Substitutions in a nanobody directed at a Mesorhizobium short-chain dehydrogenase

The target is a short-chain dehydrogenase from an unclassified Mesorhizobium.

Target sequence: MTDPEKKSVVVTGAAGGMGQAICKKFVANGYFFIAGDANAARLIDSIGELNRSGQNAVAKPGDLRSKAYCEDLIDEAIGLTRAAGRPG

Starting nanobody, numbered sequentially rather than by an antibody scheme: QVQLVESGGGSVQAGGSLRLSCAASGVFSILSLVGWFRQAPGKQREFVAAIERDGITAYYADSVKGRFTITRDNAKNTMYLQMDSLKPEDTAVYYCNAEESSRERGIRSYWGQGTQVTVSS

In silico complex, binder last:
């Protein structure tokens, strides 16, 4: 089987109990995922645990009330930087 | 590919200080979040501190706030953890961790091999 095209999702509330379960499921199914939560320490702790086995997940702490933060979460998930607009 | 190598671990008395370094082979500046985790015997690996690409936005576990300081030097491909007012509870293997997110390479997570910190009472 050839490597599948990587898929990406955003999970908010990722540090919570339901969020952690959702993140584990996405990692198990081969997704990239960007995990957002205002509780930075808890978020980074849980994502680091998921990544002990080399999983493809990123913790991106921030305030969900911030439009810029929410846009950054989405841009990261679809592989675009806010500043650059990726050619090709 | 990024390889992470920790240094600066060792033994110290309670109340003492240590400075850990994590040197990266590769392009450190593209790493979005870099930081430290630690694992004490019989415990789960736990978050200690992290710092964003900007070198300014830092996060700390509650247990180390006010005692530990993380810094990041993208030009030198190195990050540091200054650990002050050390307690026996800080005894653990400390692991450097980095996260990459880019369109070209996707999402990558990197771990160092760990460095031992021992704090005697």
């Amino acid at each position: 089987m050839t490597d599948p095209e990587k898929k990406s999702v955003v999970v908010t509330g990722a540090a919570g109990g339901m969020g952690q379960a959702i993140c584990k499921k996405f990692v198990a199914n081969g997704y990239f995922f960007i995990a957002g939560d205002a509780n930075a320490a808890r978020l980074i702790d849980s994502i680091g645990e998921l990544n002990r086995s080399g999983q493809n997940a990123v913790a991106k702490p921030g305030d969900l009330r911030s439009k810029a933060y929410c846009e950054d979460l989405i841009d990261e998930a679809i592989g675009l930087t806010r500043a650059a607009g990726r050619p090709g | 590919q990024v390889q992470l190598v920790e240094s600066g671990g060792g033994s110290v008395q309670a109340g003492g200080s240590l400075r850990l370094s994590c040197a990266a082979s590769g392009v450190f500046s593209i790493l979005s979040l870099v930081g430290w985790f630690r694992q004490a015997p019989g415990k789960q690996r736990e978050f200690v501190a992290a710092i964003e690409r900007d070198g300014i936005t830092a996060y700390y576990a509650d247990s180390v706030k006010g005692r530990f300081t993380i810094t990041r030097d993208n030009a030198k491909n190195t990050m540091y953890l200054q650990m002050d007012s050390l307690k026996p509870e800080d005894t653990a293997v400390y692991y450097c961790n980095a996260e990459e997110s880019s369109r070209e390479r996707g999402i990558r997570s990197y771990w160092g091999q760990g460095t031992q910190v021992t704090v005697s009472s």

All structures and effects on binding described here are predicted by computation, and none has been measured.

1. The binder substitutions R103N and I107F, both in CDR3, are predicted to be severely damaging relative to the starting design, which serves as the parent sequence. In the parent, R103 rests against target G79, while I107 nestles among target F32, N56, A57 and V58. The variant cannot be placed reliably on the target. A rigid ring may fit poorly where branched isoleucine sits, although the loss of arginine could also be responsible.

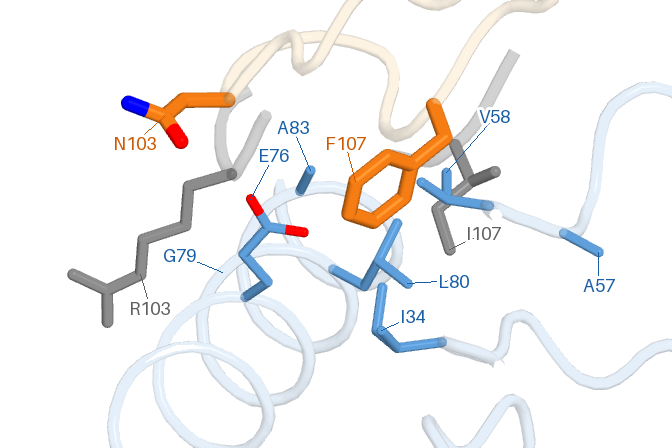
Binder I107F and R103N near target A57, V58 and G79, with old side chains in gray, new ones in orange and target residues in blue. The close-ups each come from a single predicted structure, whose polar contacts are dashed; the text follows the consensus of the predictions, so the two can differ.

2. Together, R103Q, G106N and I107V are expected to reduce affinity sharply. Valine shortens the side chain lying against target F32 and V58, glutamine removes a positive charge near target G79, and asparagine replaces a flexible glycine that has no stable partner. No dependable binding mode emerges, and the three effects cannot be separated.

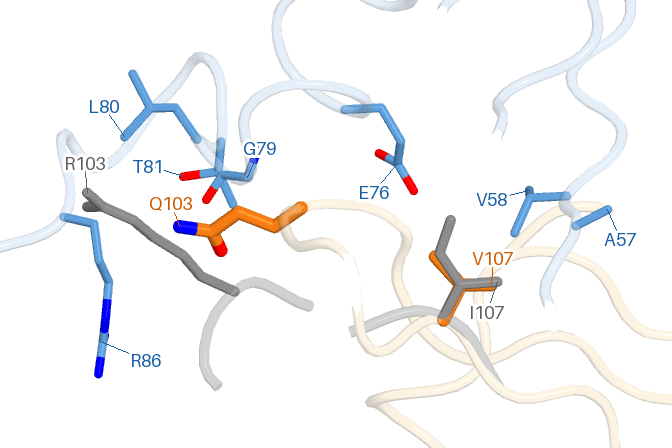
I107V and R103Q, with the variant laid onto the parent's pose, near target A57, V58 and G79.

3. Pairing L33F in CDR1 with R108W in CDR3 is predicted to be highly damaging. Binder L33 makes a nonpolar contact with I44 on a target helix, whereas binder R108 only grazes target N56. Either aromatic replacement might be too bulky, but the modelled complex is too uncertain to show a clash.

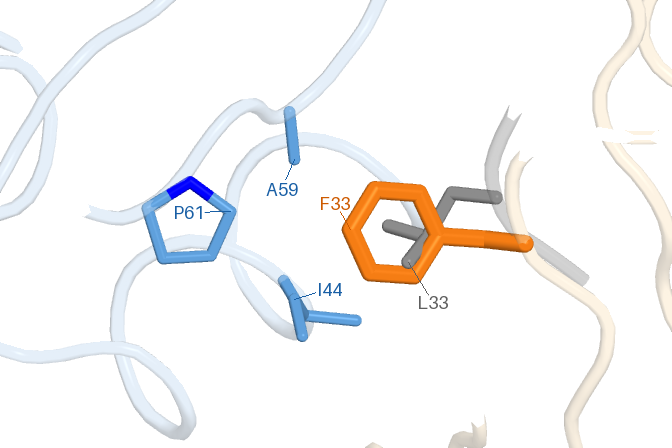
L33F beside target I44, A59 and P61.

4. R108Y alone is expected to reduce affinity greatly. The parent's arginine makes only marginal contact with target N56, so the contacts do not explain why the tyrosine variant lacks a settled position. A residue at the edge of an interface is not necessarily free to vary.

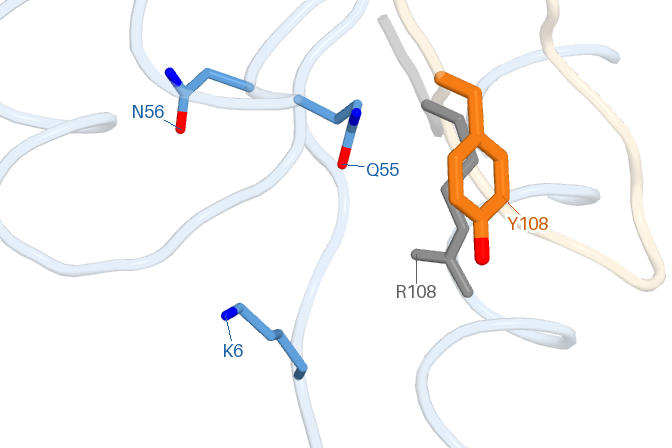
R108Y with target K6, Q55 and N56.

5. The CDR3 substitutions E99F and S101R are predicted to be damaging, though less so than the preceding ones. In the parent sequence, E99 hydrogen bonds to the backbone of A59 in a target strand, and S101 to E76 in a target helix. Phenylalanine cannot supply the first bond, and arginine, although opposite in charge to target E76, may be too long to replace serine. The variant's uncertain placement leaves both explanations open.

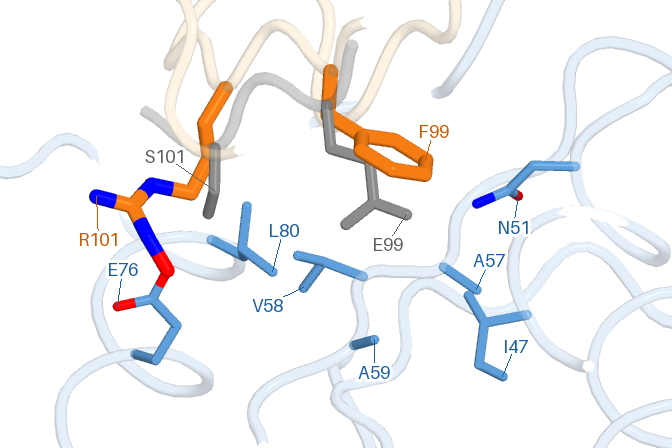
E99F and S101R near target V58, A59 and E76.

6. With E99D, I107V and R108L, a large reduction in affinity is expected. Aspartate keeps the charge at binder position 99 but has less reach toward the backbone of target A59. Valine offers less surface to target F32 and V58, and leucine removes a charge near target N56. No credible complex is obtained, and any of these changes could contribute.

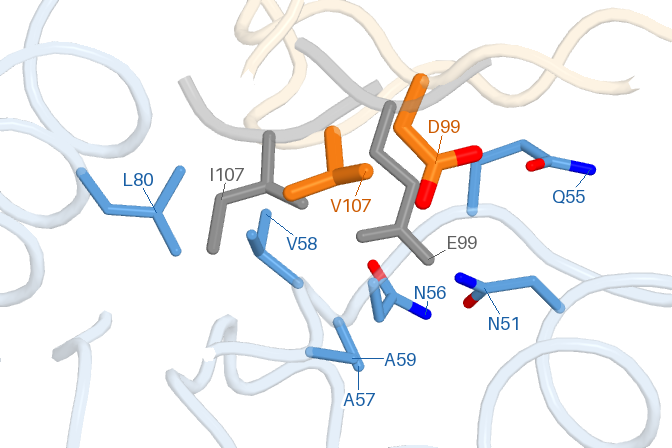
I107V and E99D alongside target N56, A57, V58 and A59.

7. The single CDR3 substitution G106F is predicted to be very damaging. This binder glycine has no persistent target contact, yet its replacement leaves the binding mode unresolved. Glycine permits tight turns and close backbone approaches, so the loop may need that freedom or lack room for a side chain here.

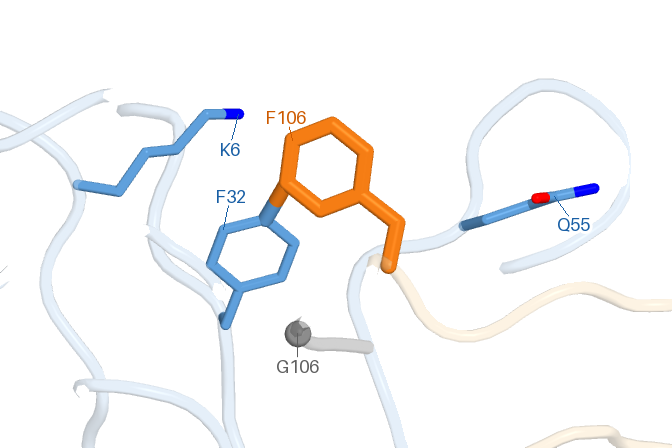
G106F with target K6, F32 and Q55.

8. Combining E99Q with S109N is expected to enhance affinity, and both enter the parent sequence. Binder Q99 retains the hydrogen bond to the backbone of target A59 and now also lies against target V58 and A59. Binder N109 keeps serine's contact with target N51 and adds a hydrogen bond to the backbone of target A57. Neutral amides can both donate and accept hydrogen bonds, which plausibly suits an accessible strand backbone, although this trial does not apportion the gain.

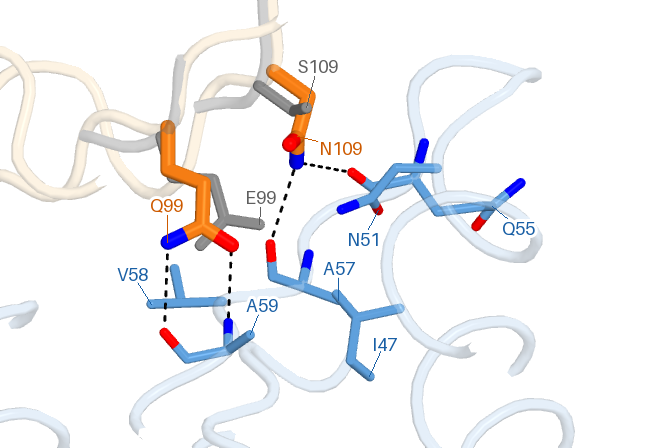
E99Q and S109N beside target N51, A57, V58 and A59.

9. Y59L in CDR2, with S101A and I107M in CDR3, is predicted to be strongly damaging to the new parent sequence. Binder Y59 spreads its ring across target A40, I44 and P61, a surface that leucine may cover less well. Alanine lacks the hydroxyl that bonds to target E76, and methionine puts a more flexible chain into the site around target F32, V58 and L80. With all these contacts altered, the binder has no reliable placement.

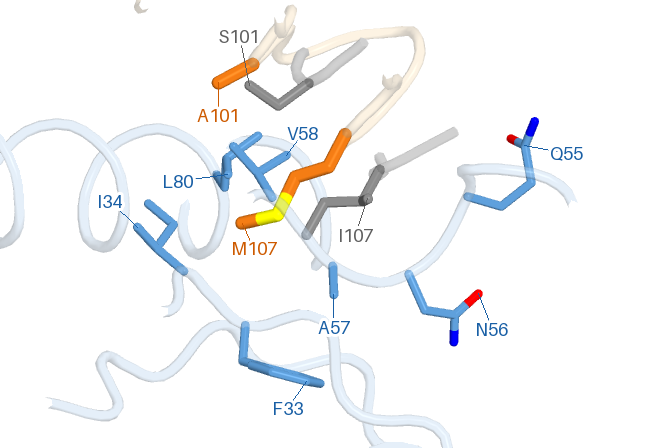
I107M and S101A near target A57, V58 and L80.

10. On its own, N109D is expected to reduce affinity substantially. The parent's asparagine touches target N51 and bonds to the backbone of target A57, while the variant yields no trustworthy complex. Aspartate is nearly the same size, so the likely difficulty is its negative charge, which is costly to remove from water and unfavorable near backbone carbonyls.

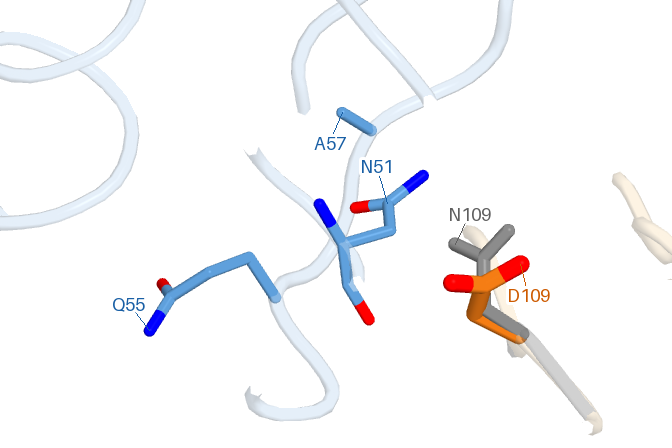
N109D, with the variant superimposed on the parent's pose, beside target N51, Q55 and A57.

11. The combination of L33V, Q99L and R103Q is predicted to be severely damaging. Leucine cannot reproduce the side-chain hydrogen bond from binder Q99 to target A59, and valine has less reach toward target I44. Binder R103 only brushes target G79, R82 and A83 in this parent. Loss of the strand bond is a plausible contributor, but the variant's contacts cannot be established.

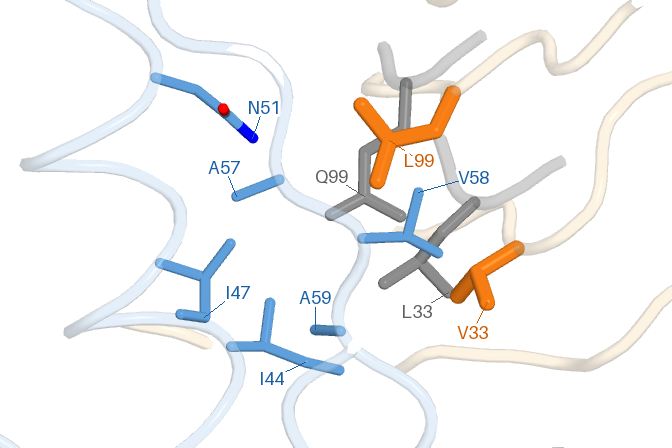
Q99L and L33V near target I44, V58 and A59.

12. For Q99G with I107S, affinity is expected to fall steeply. Binder G99 has no lasting contact, giving up glutamine's packing and its bond to target A59. Binder S107 still touches target F32 and gains a hydrogen bond to the backbone of target N56, but loses isoleucine's contacts with target A57, V58 and L80. The new polar bond apparently cannot compensate for what the two larger side chains provide.

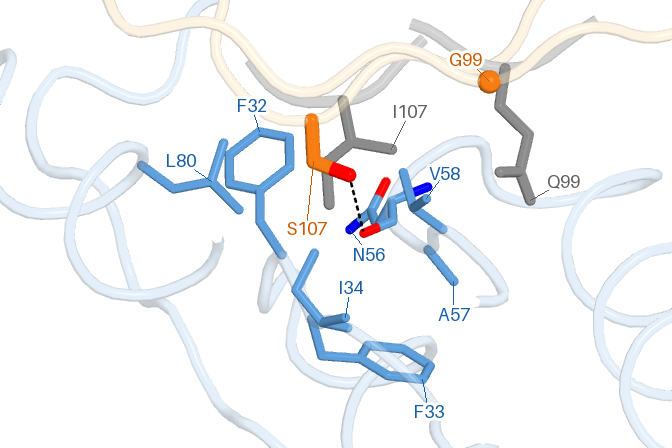
I107S and Q99G with target F32, N56, V58 and L80.

13. Introducing Q99I, R103W and E104I is predicted to be highly damaging. Each exchanges a polar CDR3 residue for a hydrophobic one, and no convincing binding mode remains. Isoleucine at position 99 cannot make glutamine's bond to target A59. Binder R103 and E104 have little or no target contact in the parent, so their replacements may add nonpolar surface with nowhere to bury it.

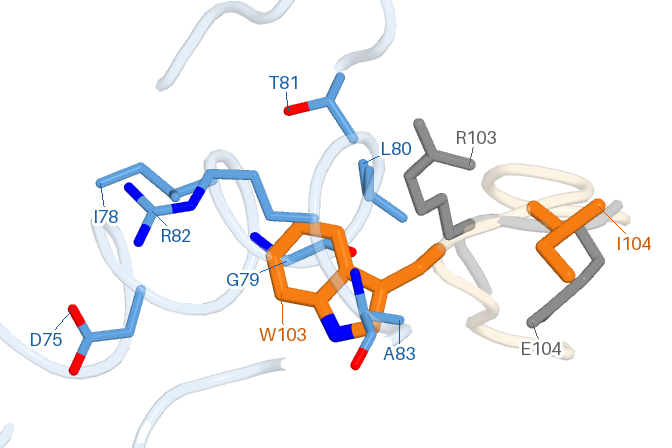
R103W and E104I, with the variant laid onto the parent's pose, near target G79, R82 and A83.

14. The single substitution R105G is predicted to be advantageous and is carried forward. The arginine has no stable target partner, whereas binder G105 forms a backbone-to-backbone hydrogen bond with target G79. Nearby, binder S102 gains hydrogen bonds involving both the side chain and the backbone of target E76. Glycine probably allows CDR3 to settle against the end of this target helix, so that removing a side chain improves contacts elsewhere in the loop.

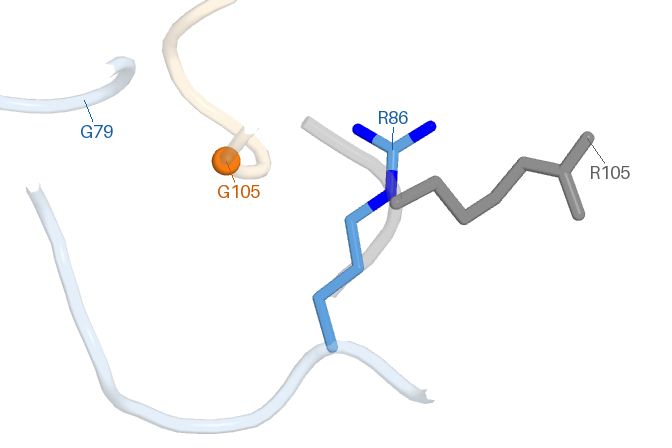
R105G, with the old binder laid onto the new pose, near target G79 and R86.

15. E104H, R108K and N109V together are expected to enhance affinity, and all three join the parent sequence. Binder R108 has come to lie against target R86, pairing two positive charges, while K108 merely grazes target Q55, which may relieve repulsion. Binder H104 lightly touches target G79 and the loop from A83 to P87, where glutamate only brushes R86. Binder V109 preserves the contact with target N51 and the hydrogen bond to target Q55 that N109 by now makes through its backbone, so the amide appears dispensable. Binder Q99 loses its packing against target A59, and the net gain cannot be assigned to any one substitution.

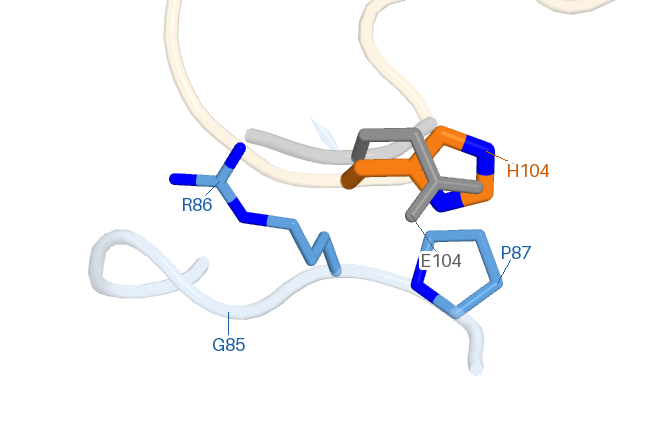
E104H beside target G85, R86 and P87.

16. Q99E with G106K is predicted to be very damaging. Binder E99 keeps glutamine's contacts with target V58 and A59. In contrast, the backbone hydrogen bond that G106 now makes with target L80 gives way to a glancing contact from lysine. The backbones of binder S102 and R103 also lose their bonds to target L80 and R82, respectively. This pattern suggests that lysine distorts the loop, although a cost from restoring the charge at position 99 cannot be excluded.

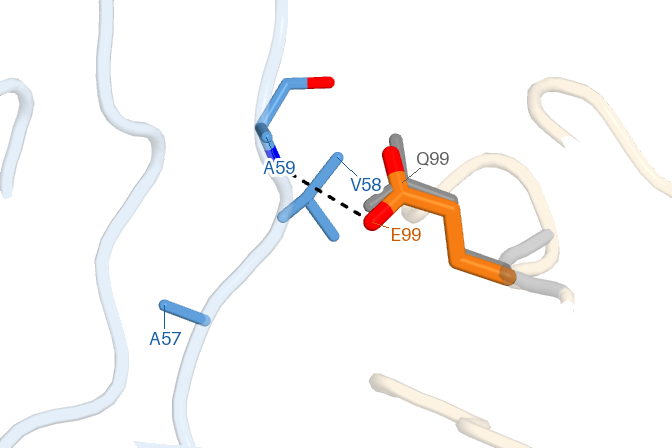
Q99E alongside target A57, V58 and A59.

17. With S102L, R103S and G106K, a major reduction in affinity is expected. In the parent sequence, S102 hydrogen bonds with target E76 and L80, and R103 now forms salt bridges with target D72, D75 and E76. The substitutions remove the hydroxyl and the positive charge that complement this acidic helix, along with the glycine bonded to target L80. Any of these losses could explain why the variant finds no well-defined position.

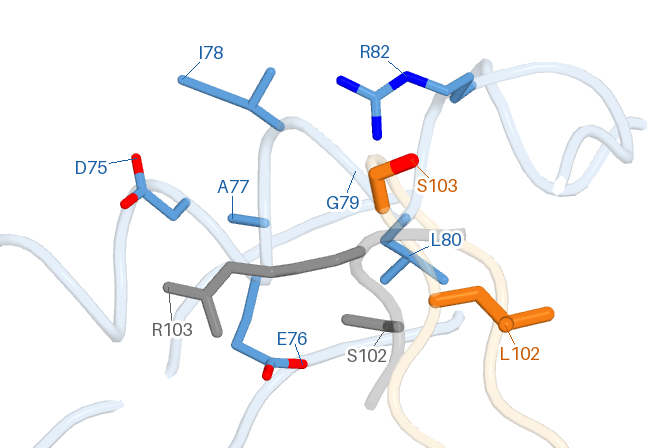
R103S and S102L, with the variant superimposed on the parent's pose, near target D75, E76 and L80.

18. Q99F alone is predicted to be severely damaging. Binder Q99 lies against target V58 and bonds to the backbone of target A59, while the phenylalanine variant cannot be placed with confidence. In keeping with the other substitutions here, the position appears to need a polar group on a side chain long enough to reach the strand.

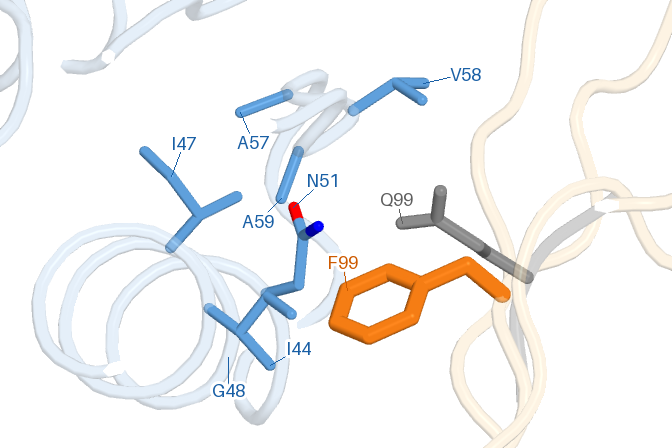
Q99F near target I47, V58 and A59.

The best design overall is that of trial 15, which carries E99Q, E104H, R105G, R108K and S109V relative to the start. Its interface is modelled with confidence, and its affinity is expected to be greatly enhanced over that of the starting nanobody.

Final sequence: QVQLVESGGGSVQAGGSLRLSCAASGVFSILSLVGWFRQAPGKQREFVAAIERDGITAYYADSVKGRFTITRDNAKNTMYLQMDSLKPEDTAVYYCNAQESSRHGGIKVYWGQGTQVTVSS

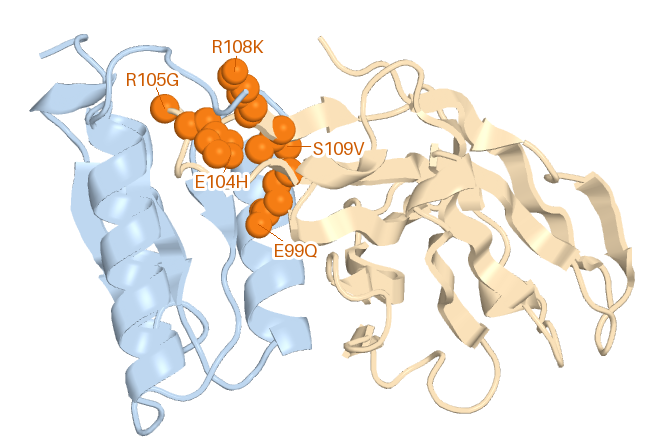
The whole final complex, with the target in pale blue, the binder in pale orange and side chains that differ from the start as orange spheres.

The predictions favor a binder whose CDR3 engages both the target strand at A57 to A59 and the acidic helix bearing D72, D75 and E76. Along the strand, they favor glutamine at binder position 99 for backbone hydrogen bonding, isoleucine at 107 for nonpolar packing, and a small uncharged residue such as valine at 109. At the helix, they favor serines at binder positions 101 and 102, arginine at 103, and glycines at 105 and 106 that let the backbones meet. Binder L33, F37, F47, Y59 and W111 supply hydrophobic and aromatic cover around target I44 and G48. Many of these preferences rest on modelled contacts or combined substitutions rather than isolated changes.

The predictions most directly disfavor aromatic residues at binder positions 99, 106 and 108, and aspartate at 109. Less directly, they argue against shrinking binder I107, removing the polar group at 99, or holding a positive charge against target R86.